# A minibinder against topoisomerase IV subunit A

The starting design was a minibinder of 64 residues, with two strands and two helices, set against DNA topoisomerase IV subunit A from Streptomyces.

Target sequence: MEVITLKDGDRIVGAIELSTGEEDLVFITDDAQLLRYQASQVRPQGRAAGGMAGIKLTDGAKVISFTAVDPAADAVVFTVAGSRGTLDDSVQTTAKLTPFDQYPRKGRATGGVRCQRFLKGEDCLSIAWAGPVPARAAQKNGTPAELPEMDPRRDGSGVSLAKTVAVVAGPV

Starting binder: MKRRIVILFTAPNGNDAAALRQLIAASTSPAVRRFARRLLRDIREGRVRSRSAGGPRLYVRRID

Structure prediction before any mutation:
């Protein structure tokens, strides 16, 4: 299964090749909205189709994660909040690790639900990931970054990060 | 698996042609590249409108 996400300036483009067709599609935005719905909600369309709306965005918001998650897997959501108003995109303040099953399925092309509450001084997510356990985070230099303890709250605030997170991946 | 579903997700600014070119360059999946090339061709030839503005779009193909 290929899951690819590309960033060009302030936008993301992605591609998913489904394994089973039973996966949920998951979108996470920089204003901390999470939308999940069954991949079966998006059906192959005829030749003249202009595509389907994936998610409804608040003005100025961007999708920062587009993945497929097996709903039968033991899965988590990892998010990192901070401030986009800084000169250094690596300025991060808090992170949250949440069971994926805390998030309800919703209809395609809706706005999702909040997945992390911002503390004073936070205005965006810089990192978002959803996938099967274990999640693994690394700093820019490749050394591991510790994950916060699991937070069962759907949209609680994060806990302080000791290390800047550059990348998140699943098992493998 | 003989039948697969490929989903392409494009940028929110509606420049689907540029997004598809990026996918073609980066993808290691022949199925993803083939679908992205077909969609790009359809946009250039007027069979699918490239959006000038709007939210993110999904394009879906079942493949063998």
């Amino acid at each position: 299964m290929e899951v690819i996400t590309l960033k060009d300036g302030d936008r993301i483009v992605g591609a998913i090749e489904l394994s089973t067709g039973e996966e949920d599609l998951v979108f996470i935005t920089d204003d901390a909205q999470l939308l999940r719905y069954q991949a079966s909600q998006v059906r192959p369309q005829g030749r003249a189709a202009g595509g389907m709306a994936g998610i409804k965005l608040t003005d100025g918001a961007k999708v920062i994660s587009f993945t497929a998650v097996d709903p039968a897997a033991d899965a988590v959501v990892f998010t990192v909040a901070g401030s986009r108003g800084t000169l250094d995109d690596s300025v991060q303040t808090t992170a949250k690790l949440t069971p994926f099953d805390q998030y309800p399925r919703k209809g395609r092309a809706t706005g999702g639900v909040r997945c992390q509450r911002f503390l004073k001084g936070e205005d965006c997510l810089s990192i978002a990931w959803a996938g099967p356990v274990p999640a693994r985070a690394a700093q820019k230099n490749g050394t591991p970054a510790e994950l916060p303890e699991m937070d069962p709250r759907r949209d609680g605030s994060g806990v302080s990060l000791a290390k800047t997170v550059a990348v998140v991946a699943g098992p493998v | 698996m003989k039948r697969r579903i490929v989903i392409l997700f494009t940028a929110p600014n509606g420049n689907d042609a540029a997004a598809l070119r990026q996918l073609i360059a980066a993808s290691t999946s022949p199925a993803v590249r083939r679908f992205a090339r077909r969609l790009l061709r359809d946009i250039r030839e007027g069979r699918v409108r490239s959006r000038s503005a709007g939210g993110p779009r999904l394009y879906v193909r079942r493949i063998d």

The binder's first strand paired with the target's strand from Gly14 to Leu18, while its second followed a target loop around Met52 and Gly54. The binder's Phe9 and Leu58 both met the target's Phe27 and Phe66. All structures here were computed, as was every gain or loss in binding; nothing was measured. Each variant was built on, and compared with, the working design, meaning the best so far.

## The first strand and the acidic edge

In R4I/F9W, Arg4 had formed a salt bridge with the target's Glu17, and Phe9 had nestled among target residues including Val13, Phe27, Val63 and Phe66. The predicted effect on binding was strongly unfavorable. Ile4 only grazed Glu17, Trp9 packed against the target's Ile12 alone, and backbone hydrogen bonds along the strand disappeared. The larger ring probably fitted poorly, though the lost salt bridge may also have mattered.

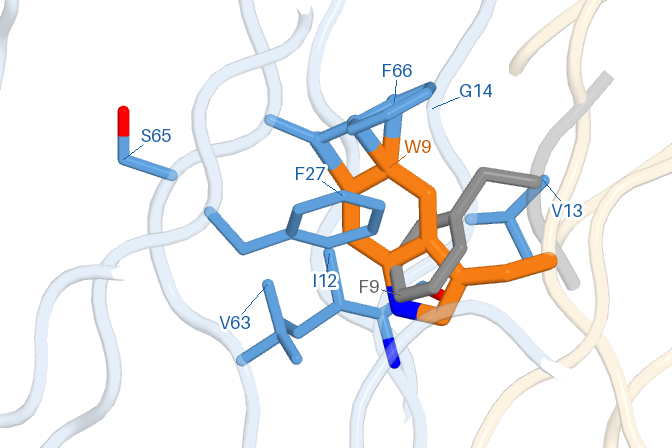
F9W near the target's Ile12, Phe27 and Phe66, with the old side chain gray, the new one orange and target residues blue. Here and below, any dashes link polar atoms that lie close in one sampled model; the text counts only contacts that most of the models share.

N15D/S29E changed Asn15, which brushed the target's Arg11, and Ser29, which hydrogen-bonded to its Glu2 and Glu17. In silico, this looked like a major downgrade. Asp15 found no stable partner, and Glu29 put negative charge beside Glu17, suggesting repulsion.

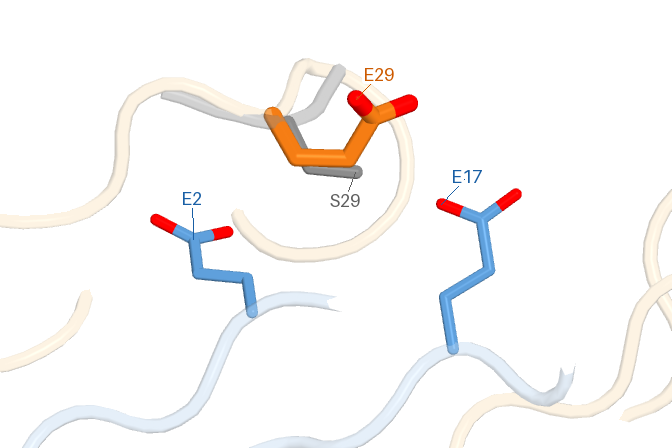
S29E with the target's Glu2 and Glu17.

In V6H/P56I, Val6 had rested on the target's Glu17, and Pro56 on its Ile55 and Leu57. The pair seemed to hurt modelled binding. His6 made little contact. Ile56 additionally reached the target's Val63, but the binder's Phe9 lost the target's Phe27, so the bulkier residue may have disturbed neighboring packing.

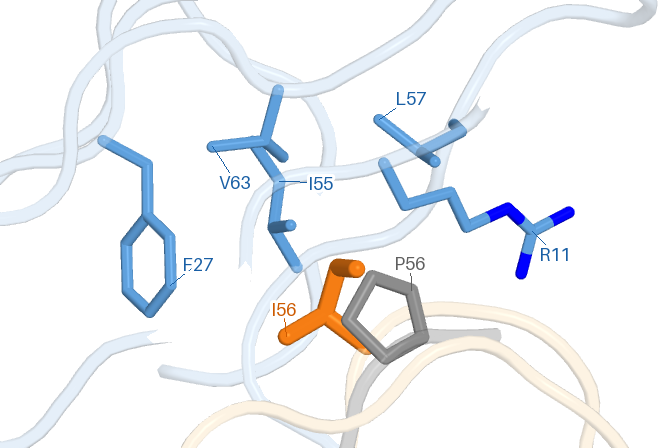
P56I beside the target's Ile55, Leu57 and Val63.

## The helices and the second strand

N13S/L23F replaced Asn13, at the fringe of the target's Arg11, and Leu23, which covered its Val13, Gly14 and Ala15. The computed verdict was weaker binding. Ser13 did little, while Phe23 reached the target's Ile4 but left Gly14. The binder's Ala19 also lost contact, perhaps because the ring displaced the helix.

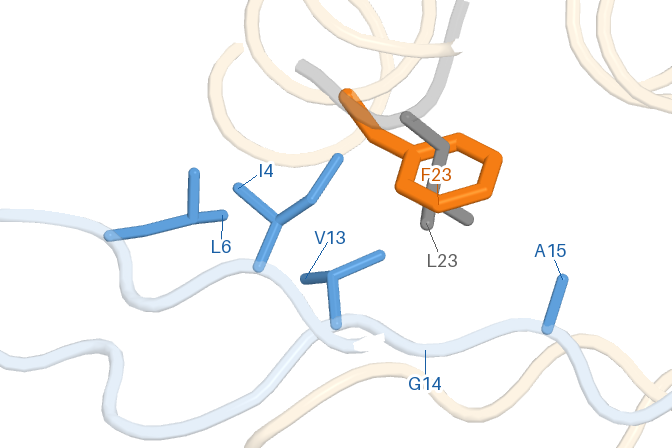
L23F with the target's Ile4, Val13, Gly14 and Ala15.

For V32E/L58I, Val32 had touched the target's Ala15, and Leu58 its Phe27, Gly54 and Phe66. Predicted binding fell sharply. The binder shifted, Ile58 missed Phe66, and Glu32 sat against the target's Glu17, bonding to its backbone but facing a like charge. Either repulsion or the altered branching could have been responsible.

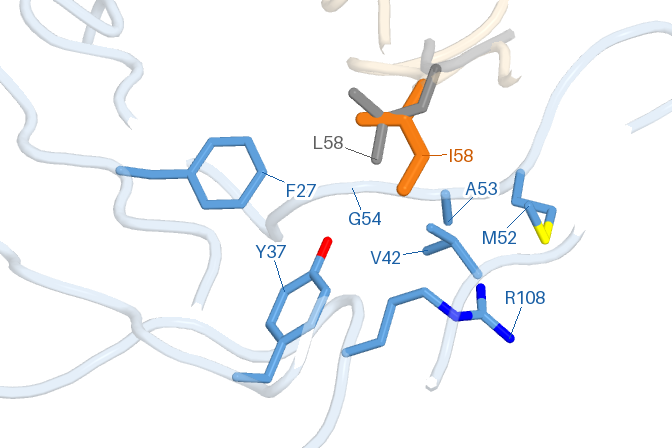
L58I among the target's Phe27, Val42 and Met52.

I5T/R62F altered Ile5, which packed and backbone-paired with the target's Leu18, and Arg62, which hardly reached its Pro44. With these mutations, modelled binding improved greatly. Thr5 kept both interactions, and Phe62 settled onto Pro44, a natural partner for an aromatic ring. The binder also repositioned, with Phe9 gaining a backbone bond to the target's Val13. The ring is a plausible cause, although neither mutation was tested alone. This became the working design.

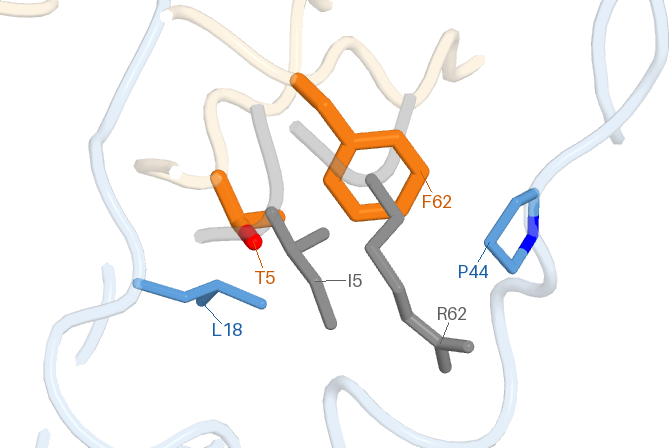
I5T and R62F with the target's Leu18 and Pro44.

## Along the target's loop and strand

In G14D/R57M, Gly14 had skimmed the target's Arg11 to Val13, and Arg57 had hydrogen-bonded to the backbone of its Gly50 and Gly51. The predicted effect was heavily unfavorable. Met57 packed along that loop but could not supply those bonds. Asp14 made little contact, and its neighbors lost bonds to the target's Ile12, hinting that the binder's loop relied on glycine's flexibility.

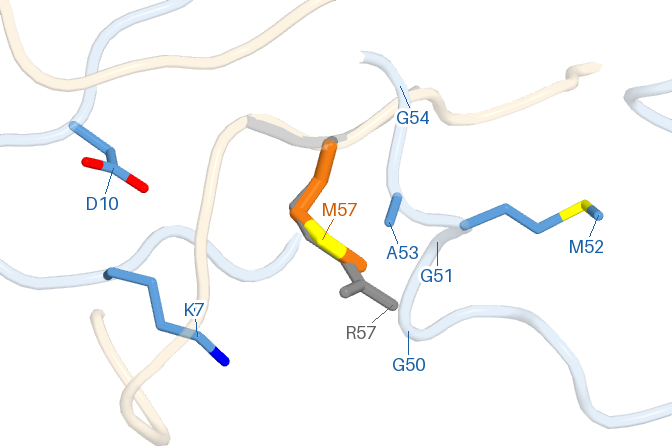
R57M along the target's Gly50, Gly51, Met52 and Ala53.

V6A/L58R changed the lightly engaged Val6 and also Leu58, now surrounded by the target's Leu25, Phe27, Val42 and Phe66. Computationally, it was a severe downgrade. No reliable binding arrangement emerged, possibly because a long, charged arginine was hard to accommodate there.

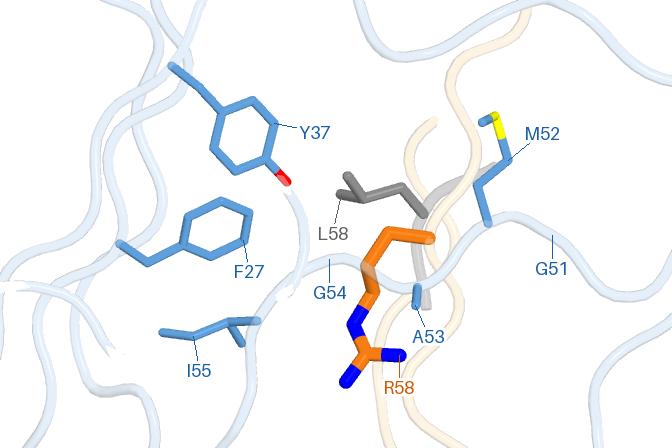
L58R laid onto the earlier design's pose, near the target's Phe27, Tyr37 and Met52.

In N13A/A19L, Asn13 had leaned on the target's Lys62, and Ala19 on its Ile12 and Val13. Binding appeared to suffer badly in the prediction. The binder could not be placed with confidence, so crowding by Leu19 is only a guess.

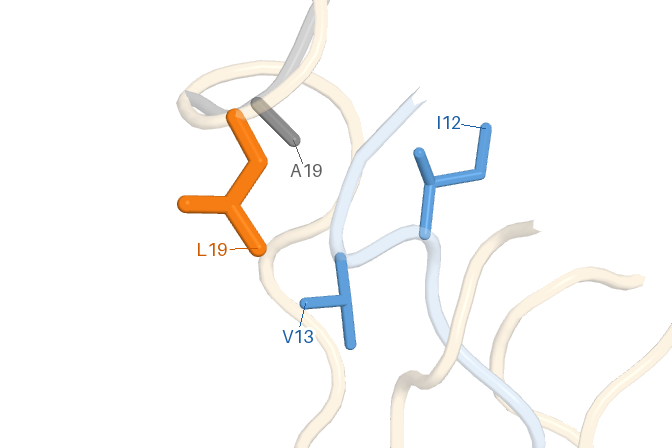
A19L overlaid on the earlier design's pose, beside the target's Ile12 and Val13.

F9V/R57S replaced Phe9, central to the hydrophobic patch, and Arg57, with its bonds to the target's Gly50 and Gly51. The computed verdict was a large loss. Val9 packed only on the target's Phe66, and Ser57 made glancing contacts. Both were probably too short for their predecessors' jobs.

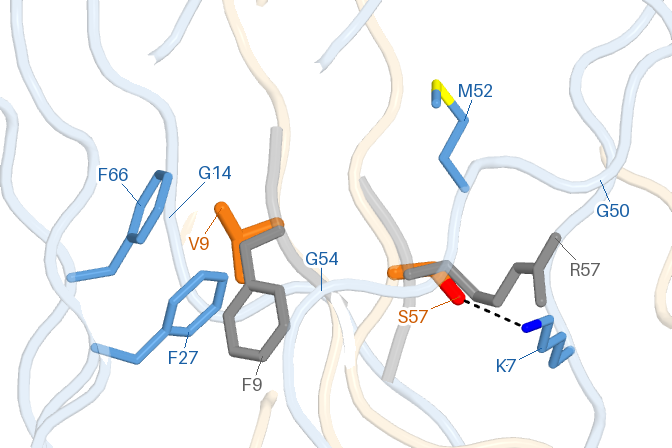
F9V and R57S with the target's Phe27, Gly50, Met52 and Phe66.

N13H/D42N changed Asn13, against the target's Lys62, and Asp42, which had no lasting target contact. Following these mutations, predicted binding was enhanced. His13 retained Lys62, added the target's Val13 and Val63, and hydrogen-bonded to the Val63 backbone. Asn42 remained unengaged, so histidine's polar ring is the likelier explanation, though it was not isolated. Both mutations entered the working design.

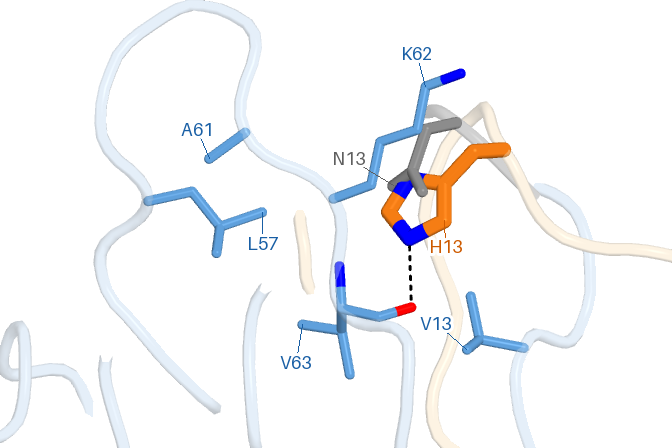
N13H with the target's Val13, Lys62 and Val63.

## Around the hydrophobic patch

In S27Q/L58N, Ser27 had hydrogen-bonded to the target's Glu17, and Leu58 had packed against target residues including Phe27, Tyr37 and Phe66. Modelled binding held roughly steady. Gln27 made little contact, and Asn58 traded packing for hydrogen bonds to the target's Gly54 and Ile55 backbone, displacing Pro56's contacts on the binder. The new bonds may have compensated, but the variant was not kept.

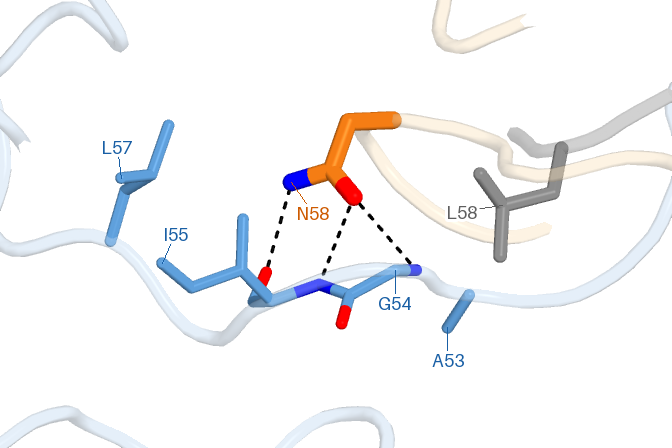
L58N near the target's Gly54 and Ile55, with the old binder laid onto the new pose.

F9M/R38Y exchanged Phe9, still seated against the target's Phe27, Val63 and Phe66, and Arg38, which grazed its Met1. The predicted effect was very unfavorable. No dependable complex was found; flexible methionine may have been a poor substitute for the flat ring.

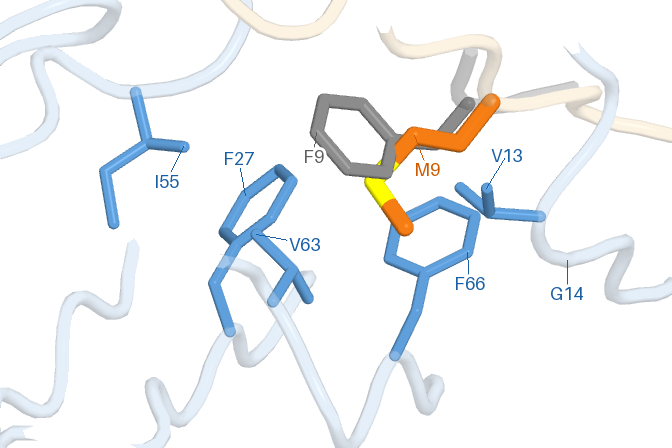
F9M with the target's Phe27, Ile55, Val63 and Phe66.

For G14N/P56L, Gly14 had lain loosely by the target's Arg11 to Val13, while Pro56 packed on its Ile55 and Leu57. In silico, this was a steep step down. The binder's position became uncertain. Glycine and proline have distinctive backbone preferences, so either replacement might have reshaped a loop.

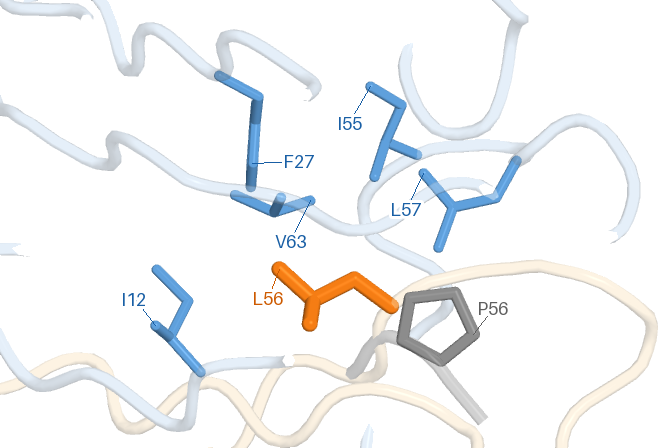
P56L near the target's Ile55, Leu57 and Val63.

## The end of the first strand and its surroundings

In T10P/A11F, Thr10 had packed on the target's Arg11 and Ile12, and Ala11 had backbone-paired with Arg11. The mutations seemed to hurt computed binding greatly, leaving no trustworthy pose. Proline lacks a backbone NH and often disrupts strands, and phenylalanine may have been too bulky.

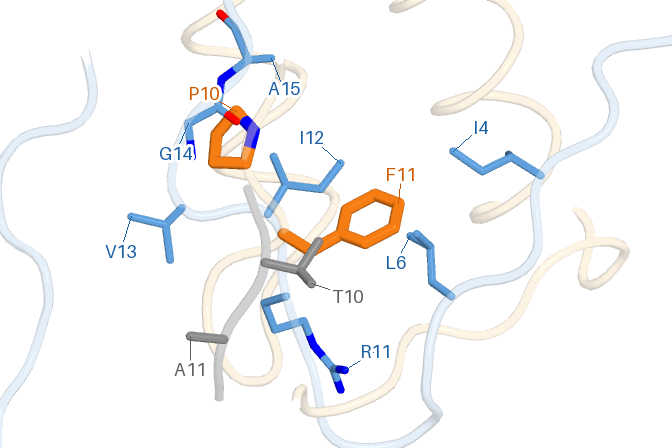
T10P and A11F laid onto the earlier design's pose, near the target's Arg11 and Ile12.

A11I/H13D replaced that same Ala11 along with His13, which contacted the target's Val13, Lys62 and Val63. The predicted verdict was far weaker binding. With the docking again unresolved, crowding by Ile11 and loss of the histidine ring both remain possible causes.

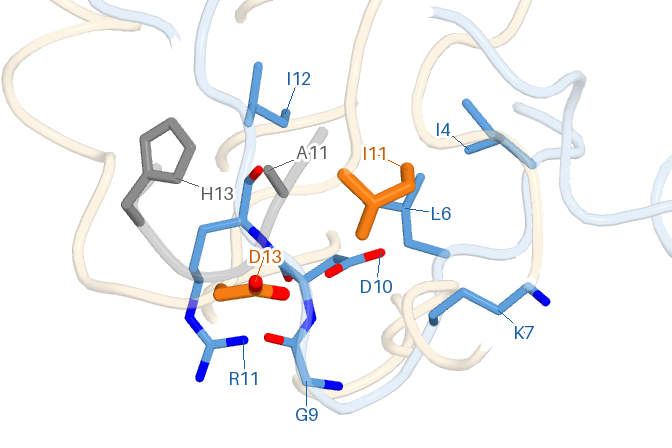
H13D and A11I overlaid on the earlier design's pose, with the target's Asp10, Arg11 and Ile12.

A19I/L58T changed Ala19, against the target's Ile12 and Gly14, and Leu58 in the hydrophobic patch. Modelled binding was reduced. Ile19 touched more of the target's strand, but Thr58 lost the target's Tyr37, Gly54 and Phe66. Its added hydrogen bond to the target's Met52 backbone apparently did not make up the difference, though Ile19 may share the blame.

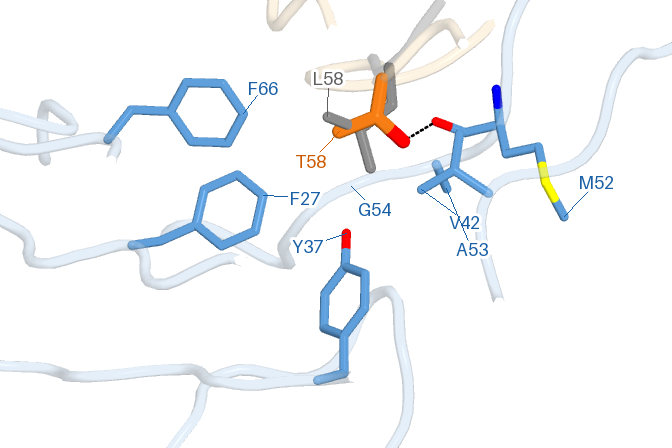
L58T with the target's Phe27, Val42, Met52 and Phe66.

In P12K/R61Y, Pro12 had skirted the target's Gly9 to Arg11, and Arg61 had rested on its Ile4. Predicted binding stayed about level. Lys12 gained a hydrogen bond through its backbone to the target's Asp10, while Tyr61 only brushed Ile4. These small changes may have offset each other, and neither was kept.

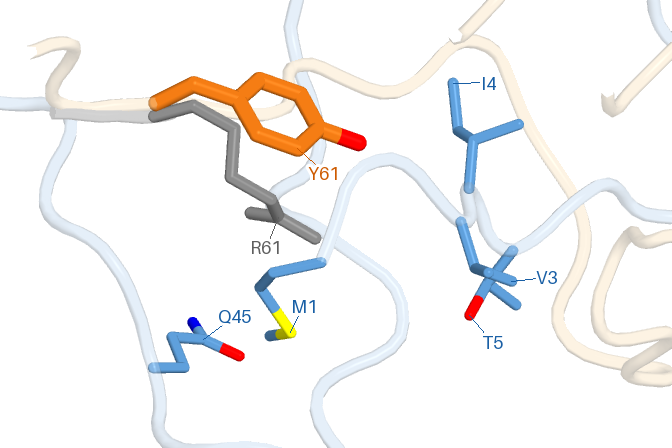
R61Y near the target's Met1, Val3 and Ile4.

## What this target wants

The best design carried I5T/N13H/D42N/R62F and was predicted to bind far better than the start, with a confidently modelled interface.

Final binder: MKRRTVILFTAPHGNDAAALRQLIAASTSPAVRRFARRLLRNIREGRVRSRSAGGPRLYVRFID

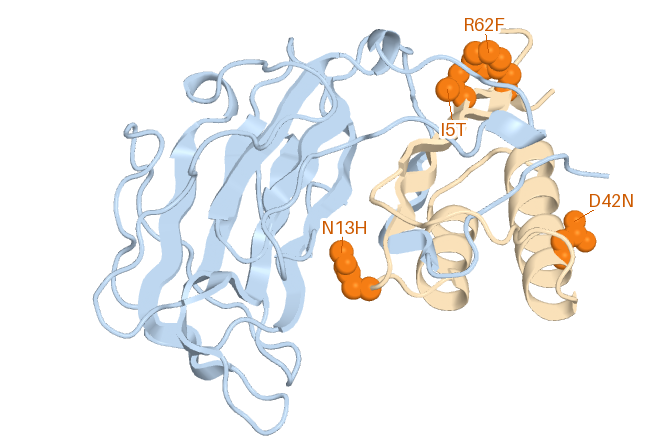
The final complex, with the target pale blue, the binder pale orange and side chains that differ from the start as orange spheres.

The predictions favor a binder that pairs its backbone with the target's Arg11 to Leu18 strand and Met52 to Gly54 loop, and covers the hydrophobic patch around its Phe27 and Phe66. Since mutations came in pairs, individual preferences are inferences.

On the binder, phenylalanine suited position 9, where larger, smaller and more flexible replacements all accompanied large predicted losses. Leucine suited position 58, although asparagine was tolerated through different contacts. Arg57 supplied hydrogen bonds to the target's backbone, and the predicted gains came with an aromatic ring at 62, over the target's Pro44, and histidine at 13, beside its Val63.

The predictions argue against acidic residues near the target's Glu17, extra bulk at binder positions 11, 19 and 23, proline at 10, and replacing the binder's Gly14 or Pro56.